Side-chain swaps in a nanobody against a YgiT-type zinc finger protein

The target was a bacterial YgiT-type zinc finger domain-containing protein.

Target sequence: MKPTDPASCPLCGGRQESGTTTFTAELGFGVVVIRNVPARICQQCGEAWIDDAVAEALERRVNDARVQRQQVAVFAM

Starting nanobody, numbered sequentially along the chain: QVQLQESGGGLVQAGGSLRLSCAASGRTSSISSMGWFRQAPGKEREFVAAVNLIYGRTYNADSVKGRFTISRDNAKNTVSLQMNSLKPEDTAVYYCAAVVRDIRTFLQEIYWGQGTQVTVSS

A model of the two together, with the target as the first chain:
Amino acid sequence: MKPTDPASCPLCGGRQESGTTTFTAELGFGVVVIRNVPARICQQCGEAWIDDAVAEALERRVNDARVQRQQVAVFAM
Amino acid sequence: QVQLQESGGGLVQAGGSLRLSCAASGRTSSISSMGWFRQAPGKEREFVAAVNLIYGRTYNADSVKGRFTISRDNAKNTVSLQMNSLKPEDTAVYYCAAVVRDIRTFLQEIYWGQGTQVTVSS
């Protein structure tokens, strides 16, 4: 079940703080790096959790690069 | 579609050491982090240690800092938990966990192993 409480880490129950993270998506023929992705960073286990809306935005960016067959793309959010 | 198998549990005297291992199989390229958790009888599962597999950073619960060390072996998709200076209160079933990030949706799921018993006698 995906967490709905932004203060509590879904894995370990630790306190979360707002921050950013970097995701890398492998396309096979290329790679996409997305910087400054908004995330909740667990202060106990370090895992970064993103909201559904952020995940949708990432998916759209990566899919655009896939359709255009970009070999290397770097974006910032 | 990630399967986790723990090993290395057992009976040990207080002050002793054990090393747990967790081997991941299946679609392991999507694992973003792995960790160890434990559950003693009548208690909730609690965090022990984790490693971020992308950045290599490790994390420990306060109750085990200085005594337990998590480490990774990229060649085998294996993480280990070195447990030193064991105490009776460390007695629990230890579970391996992995966080998988879907490469298309970026949504995350948590996978759990079956657990391995650690018993620390006084």
């Amino acid at each position: 079940m995906k967490p709905t409480d932004p203060a509590s880490c879904p894995l370990c129950g630790g306190r979360q703080e707002s921050g950013t993270t970097t995701f890398t998506a492998e396309l096979g023929f290329g790679v996409v790096v997305i910087r400054n992705v908004p995330a909740r960073i667990c202060q106990q286990c370090g895992e970064a959790w993103i909201d559904d809306a952020v995940a949708e935005a990432l998916e759209r960016r990566v899919n655009d690069a896939r359709v255009q067959r970009q070999q290397v793309a770097v974006f910032a959010m | 579609q990630v399967q986790l198998q723990e090993s290395g549990g057992g009976l040990v005297q207080a002050g002793g050491s054990l090393r747990l291992s967790c081997a991941a199989s299946g679609r392991t390229s999507s694992i973003s982090s792995m960790g160890w958790f434990r559950q003693a009888p009548g208690k909730e599962r609690e965090f022990v240690a984790a490693v971020n597999l992308i950045y290599g950073r490790t994390y420990n619960a306060d109750s085990v800092k200085g005594r337990f060390t998590i480490s990774r072996d990229n060649a085998k998709n294996t993480v280990s938990l070195q447990m030193n200076s064991l105490k009776p209160e460390d007695t629990a079933v230890y579970y391996c966990a992995a966080v998988v990030r879907d490469i298309r949706t970026f949504l995350q799921e948590i996978y759990w192993g079956q657990g391995t018993q650690v018993t620390v006698s006084s």

Every structure and binding outcome here came from computed predictions, and none was measured.

The first candidate put isoleucine in place of Val99 and leucine in place of Phe106, both in the binder's CDR3, and it lost a great deal of predicted affinity. Val99 had rested against target Leu11, Glu47 and Trp49, and Phe106 against target Phe23 and the helix residues Ala55, Leu58, Glu59 and Val62. The variant could not be placed reliably on the target, and neither swap could be blamed alone.

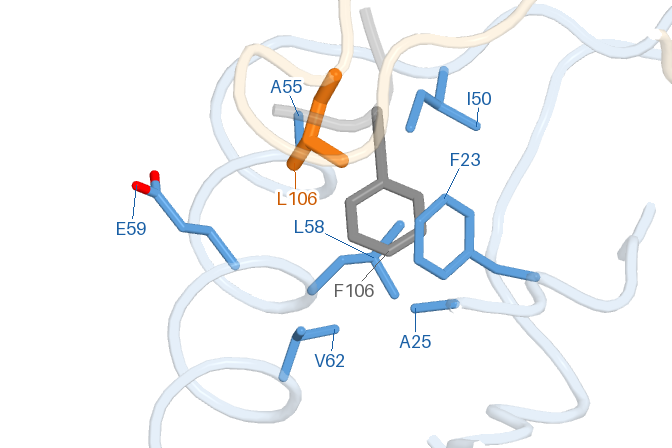
Leucine in place of Phe106 near target Phe23, Leu58 and Val62, with the old side chain gray, the new one orange and target residues blue. Dashes in these pictures mark polar contacts in a single prediction; only those that persist from model to model count as bonds in the text.

The variant with arginine in place of Phe106 showed reduced predicted binding. Arginine formed salt bridges with target Glu56 and Glu59 but gave up Phe23, Leu58 and Val62, while binder Ile103 picked up part of that patch. The charge pairs apparently did not repay the lost aromatic packing.

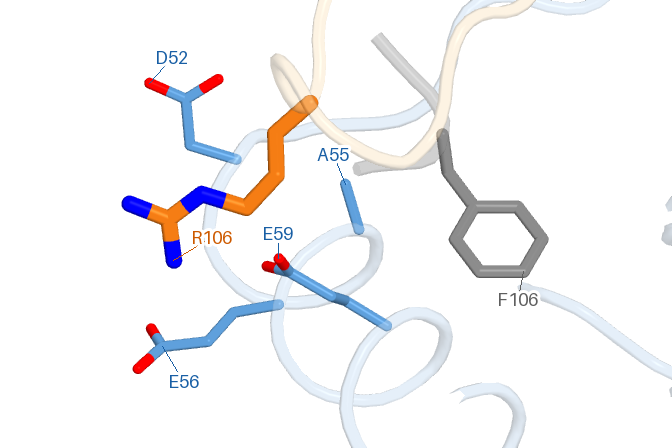
Arginine in place of Phe106 near target Ala55, Glu56 and Glu59, with the old binder laid onto the new pose.

With tryptophan in place of Leu107 in CDR3, predicted binding went down. Leucine had leaned on Ala55 in the target helix. The bigger ring may have been hard to fit there, though no dependable pose emerged to confirm that.

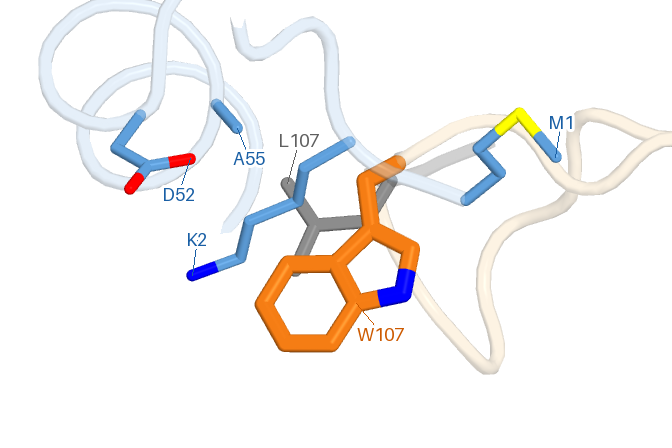
Tryptophan in place of Leu107, near target Asp52 and Ala55.

Tyrosine in place of Ser33 in CDR1, together with phenylalanine in place of Val99, sharply reduced computed binding. Both original residues had met target Glu47, the serine through a hydrogen bond. Adding aromatic rings so close together could have crowded the site, but the modelled complex was too uncertain to tell.

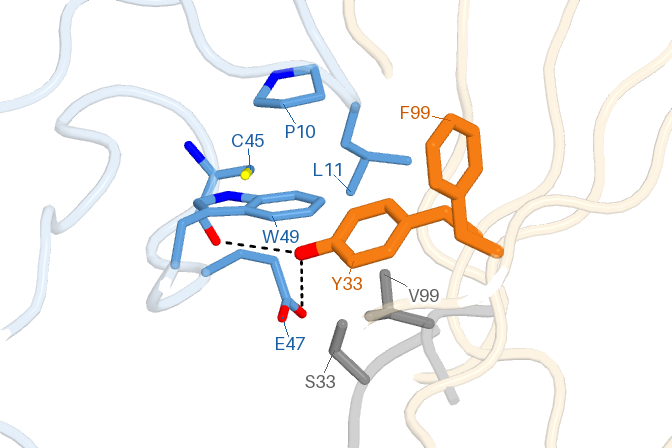
Tyrosine in place of Ser33 and phenylalanine in place of Val99, near target Leu11, Glu47 and Trp49.

Glycine in place of Ser30 in CDR1 was predicted to be beneficial for binding. Neither residue held a steady contact with the target. Elsewhere, binder Arg104 no longer sat close to the like-charged target Arg66, which may have eased some repulsion, although the contacts did not show how the swap would cause that. This candidate replaced the starting design as the current lead.

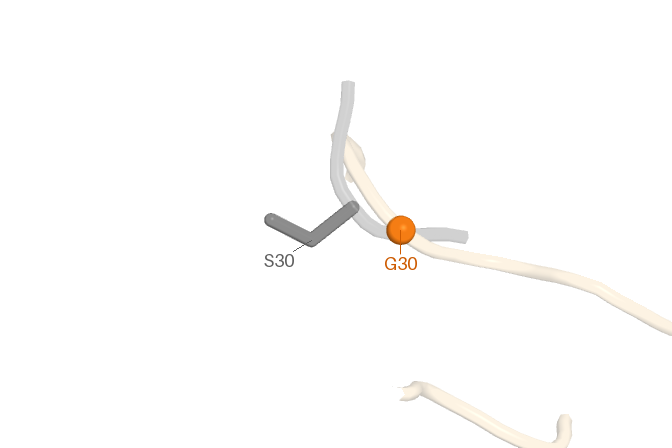
Glycine in place of Ser30, with no target residue close enough to draw.

Given isoleucine in place of Phe106, the current lead lost much of its predicted affinity. No trustworthy pose remained. Isoleucine is hydrophobic too, but it is branched near the backbone and lacks a flat ring, so shape probably mattered between target Phe23 and the helix.

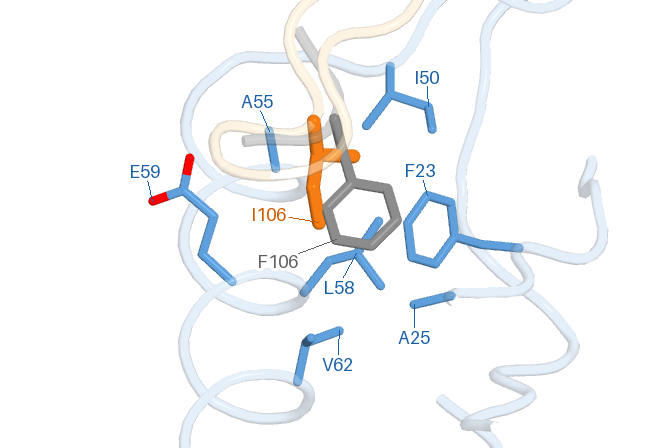
Isoleucine in place of Phe106, near target Phe23, Leu58 and Val62.

A candidate with valine in place of Ala97 and serine in place of Arg101, both in CDR3, showed greatly reduced modelled binding. Ala97 had only grazed target Leu11, whereas Arg101 had lain against target Phe23, formed a salt bridge with Glu47 and hydrogen bonded to the Ala48 backbone. Serine seemed too short to do all that, but with paired swaps and an unresolved pose, the cause stayed open.

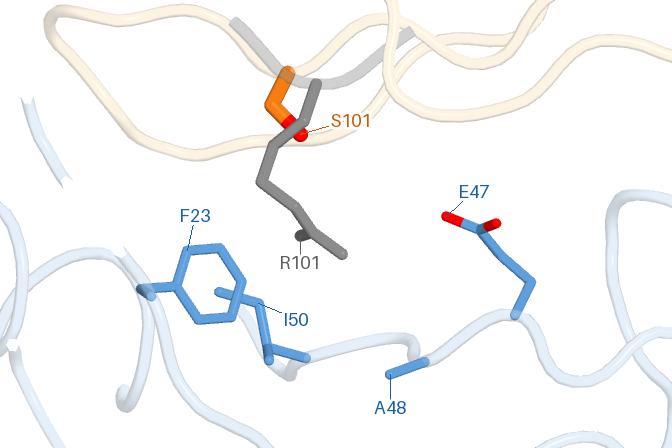
Serine in place of Arg101, near target Phe23, Glu47 and Ala48.

With threonine in place of Ser33, predicted binding went up. Threonine kept the hydrogen bond to target Glu47, while binder Phe106 slipped away from target Ala55. The extra methyl group may have steadied the hydroxyl, but the contacts themselves did not explain the gain. The current lead now carried Gly30 and Thr33.

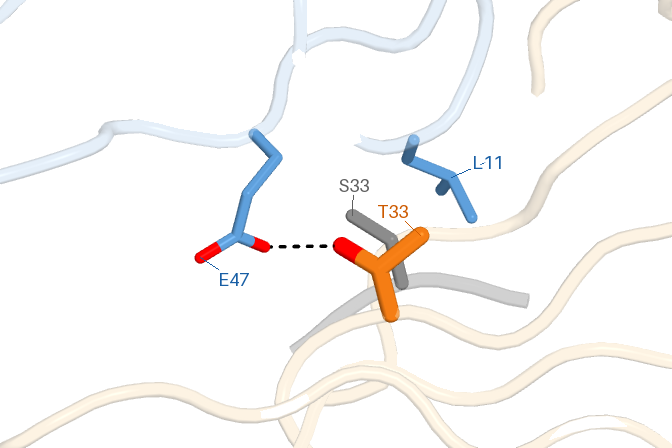
Threonine in place of Ser33, near target Leu11 and Glu47.

In that binder, glycine in place of Phe106 reduced computed binding. The ring's packing against target Phe23, Leu58, Glu59 and Val62 gave way to faint contact with Phe23 and Ile50. Binder Ala50 reached target Cys45, and binder Tyr55 hydrogen bonded to the backbone of target Thr22, but these additions seemingly could not offset the uncovered patch.

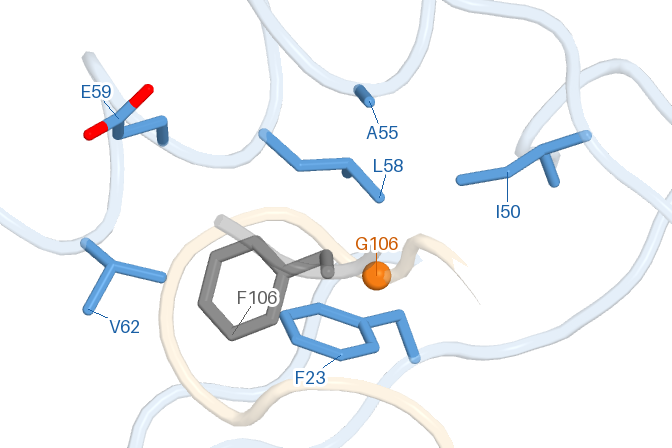
Glycine in place of Phe106, near target Phe23, Leu58, Glu59 and Val62.

Lysine in place of Ser32 in CDR1 was predicted to be detrimental. A hydrogen bond to target Glu47 became a salt bridge, which looked attractive on paper. However, binder Arg101 already paired with that glutamate, and ordering and desolvating a long lysine may have cost more than it returned.

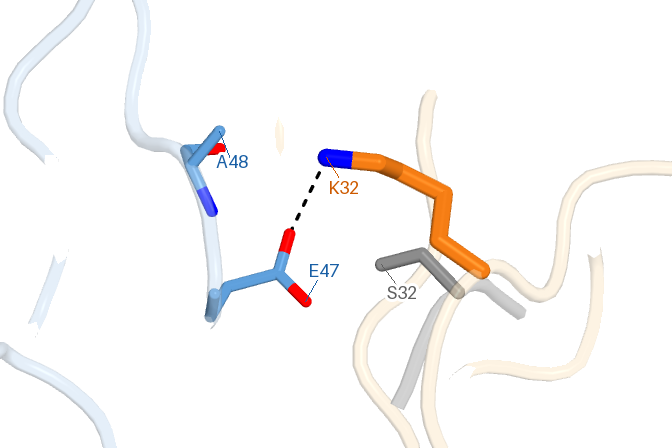
Lysine in place of Ser32, near target Glu47 and Ala48.

The candidate with valine in place of Gln108 in CDR3 suffered a large loss of predicted affinity. Glutamine had hydrogen bonded to target Glu47 and the backbone of Ala48 and Ile50 while lying against Trp49. Valine, which has no polar side-chain atoms, kept only the Trp49 contact, and binder Arg104 moved back near target Arg66. The missing hydrogen bonds were the likeliest cause.

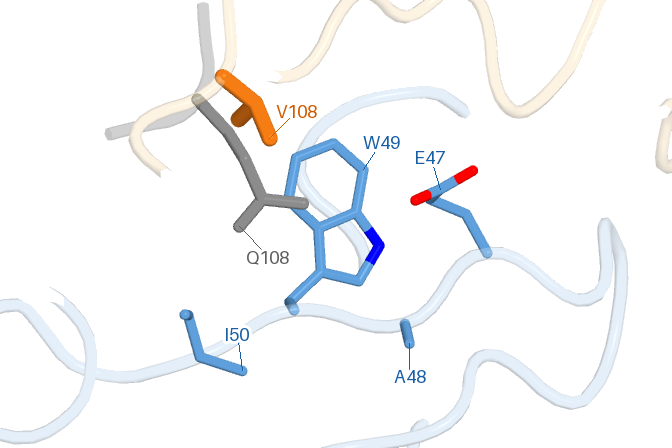
Valine in place of Gln108, near target Glu47, Ala48, Trp49 and Ile50.

The variant with methionine in place of Arg104 and tryptophan in place of Phe106 showed weaker modelled binding. Position 104 merely brushed target Glu59 before and after. Tryptophan kept the phenylalanine's partners and added target Ala25 and Ala55, so broader contact did not mean a better design. The contacts left the loss unexplained, and the swaps could not be separated.

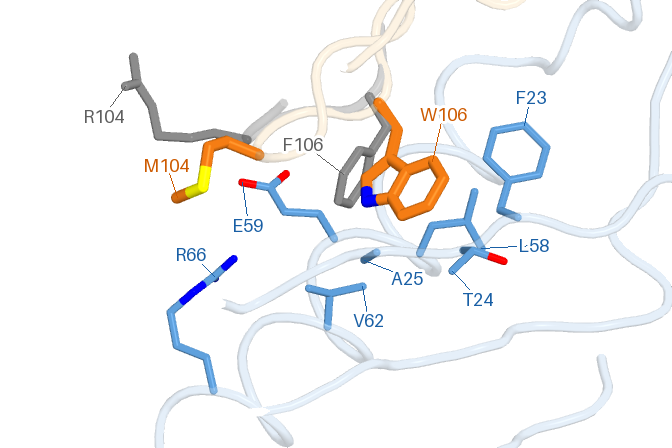
Methionine in place of Arg104 and tryptophan in place of Phe106, near target Phe23, Ala25, Glu59 and Arg66.

With asparagine in place of Thr33, predicted binding stayed about level. The hydrogen bond to target Glu47 was exchanged for one to the backbone of Cys45, suggesting that a compact polar residue here could use either partner. The current lead kept threonine.

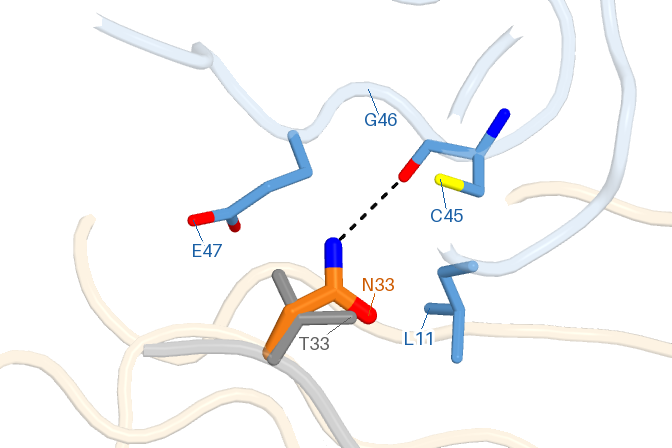
Asparagine in place of Thr33, near target Cys45 and Glu47.

Aspartate in place of Ser29 in CDR1, along with leucine in place of Ile103 in CDR3, boosted computed binding. Neither position touched the target consistently before or after, though binder Phe106 regained target Ala55. An indirect effect on loop shape was plausible, with no way to credit either swap alone. Both joined Gly30 and Thr33 in the current lead.

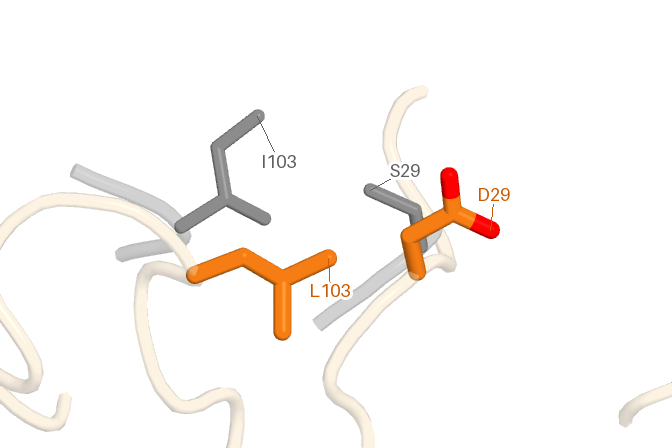
Aspartate in place of Ser29 and leucine in place of Ile103, with no target residue close enough to draw.

Asparagine in place of Ser32, combined with leucine in place of Tyr59 in CDR2, was predicted to be strongly detrimental. Asparagine only skimmed target Glu47, where serine had made a hydrogen bond. Leucine still met target Gln44 and Cys45 but lost the tyrosine's contact with Gly46. Either loss, or both, could have loosened the hold on this stretch.

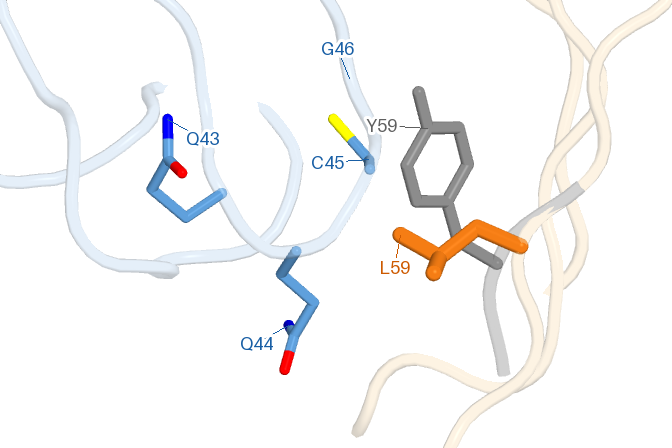
Leucine in place of Tyr59, near target Gln44, Cys45 and Gly46.

The candidate with leucine in place of Tyr55 in CDR2 and tryptophan in place of Gln108 lost predicted affinity heavily. Tyr55 had made only glancing contact with target Thr22, so suspicion fell more naturally on losing the glutamine's hydrogen bonds to target Glu47, Ala48 and Ile50. That remained an inference, since the pair yielded no credible bound arrangement.

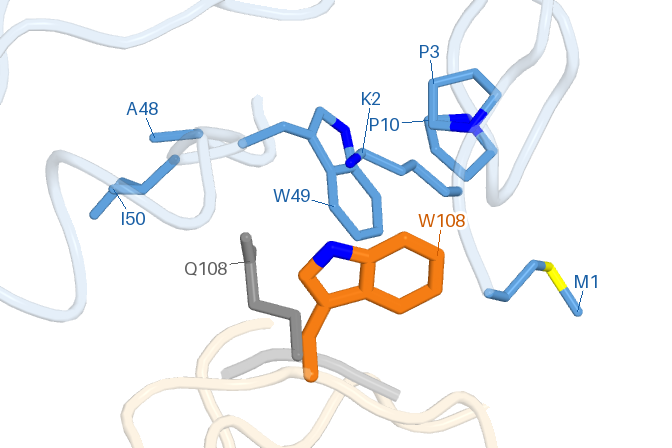
Tryptophan in place of Gln108, near target Ala48, Trp49 and Ile50.

The variant with only isoleucine in place of Val99 showed reduced predicted binding. Isoleucine touched target Leu11, Glu47 and Trp49 just as valine had, so the contacts offered no explanation. Perhaps valine already filled the available room.

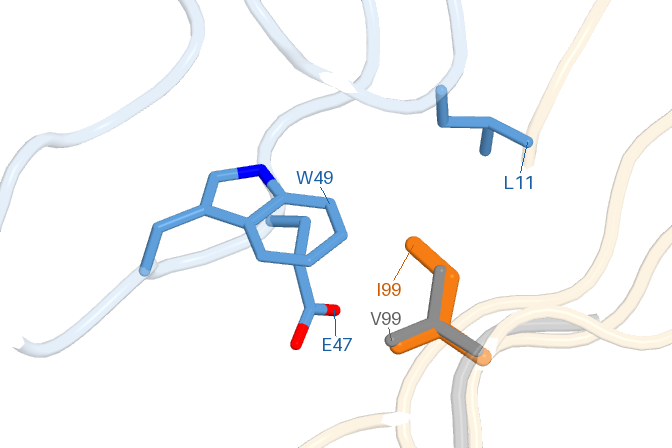
Isoleucine in place of Val99, near target Leu11, Glu47 and Trp49.

When lysine in place of Ser32 was tried on the current lead, now carrying Asp29 and Leu103, predicted binding went down. Lysine again paired with target Glu47, and this time binder Arg101 lost both its salt bridge to that residue and its hydrogen bond to the target Ala48 backbone. The positive side chains may have been competing for the same carboxylate.

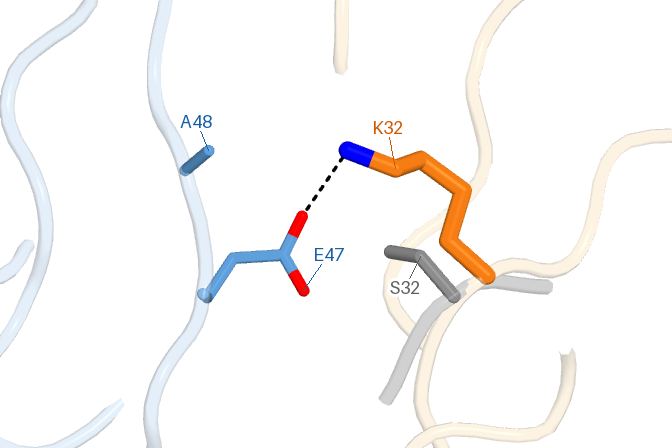
Lysine in place of Ser32, beside target Glu47 and Ala48.

In the same lead, glycine in place of Phe106 greatly reduced modelled binding. Glycine scarcely reached target Phe23, Ile50 and Leu58. Binder Arg101 also came off target Phe23, and binder Leu107 shifted from target Asp52 to Ala55, suggesting that the ring had helped position its neighbours as well as covering hydrophobic surface.

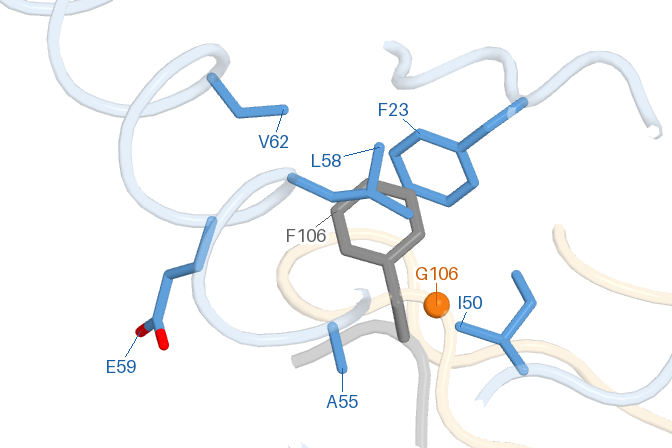
Glycine in place of Phe106, beside target Phe23, Ile50 and Leu58.

The best design overall carried aspartate in place of Ser29, glycine in place of Ser30, threonine in place of Ser33 and leucine in place of Ile103. It was predicted to bind far better than the starting nanobody, and its interface was modelled with confidence.

Its sequence: QVQLQESGGGLVQAGGSLRLSCAASGRTDGISTMGWFRQAPGKEREFVAAVNLIYGRTYNADSVKGRFTISRDNAKNTVSLQMNSLKPEDTAVYYCAAVVRDLRTFLQEIYWGQGTQVTVSS

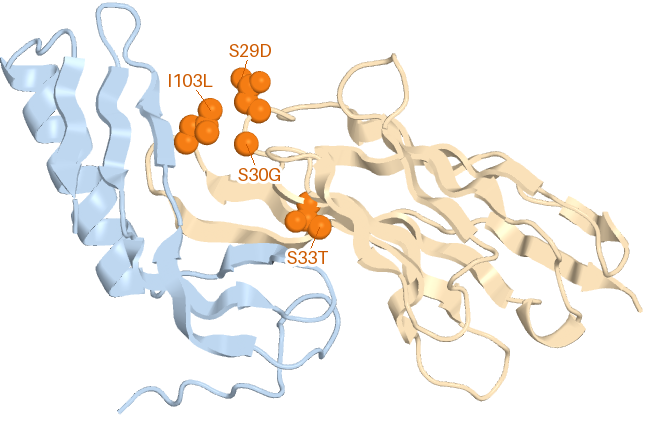
The whole final complex, with the target pale blue, the binder pale orange and the side chains that differ from the start as orange spheres.

For this target, the predictions favored phenylalanine at binder position 106, lying between target Phe23 and the helix, and glutamine at 108, hydrogen bonding to target Glu47 and the nearby backbone. Around that glutamate they favored serine at binder position 32, a compact polar residue such as threonine or asparagine at 33, and valine at 99. Binder Arg101 and Tyr59 also looked worth keeping, although each was changed only alongside another swap. The binder's hydrophobic Phe37, Phe47, Ile110 and Trp112 covered the target loops around Leu11 and Cys45, but were never varied.

The predictions disfavored aliphatic, charged or absent side chains at binder position 106, hydrophobic replacements at 108, extra bulk at 99 or 107, and lysine at 32, even though it made a salt bridge. They favored leaving the main contacts intact and making modest changes at position 33 and at loop positions just outside the interface.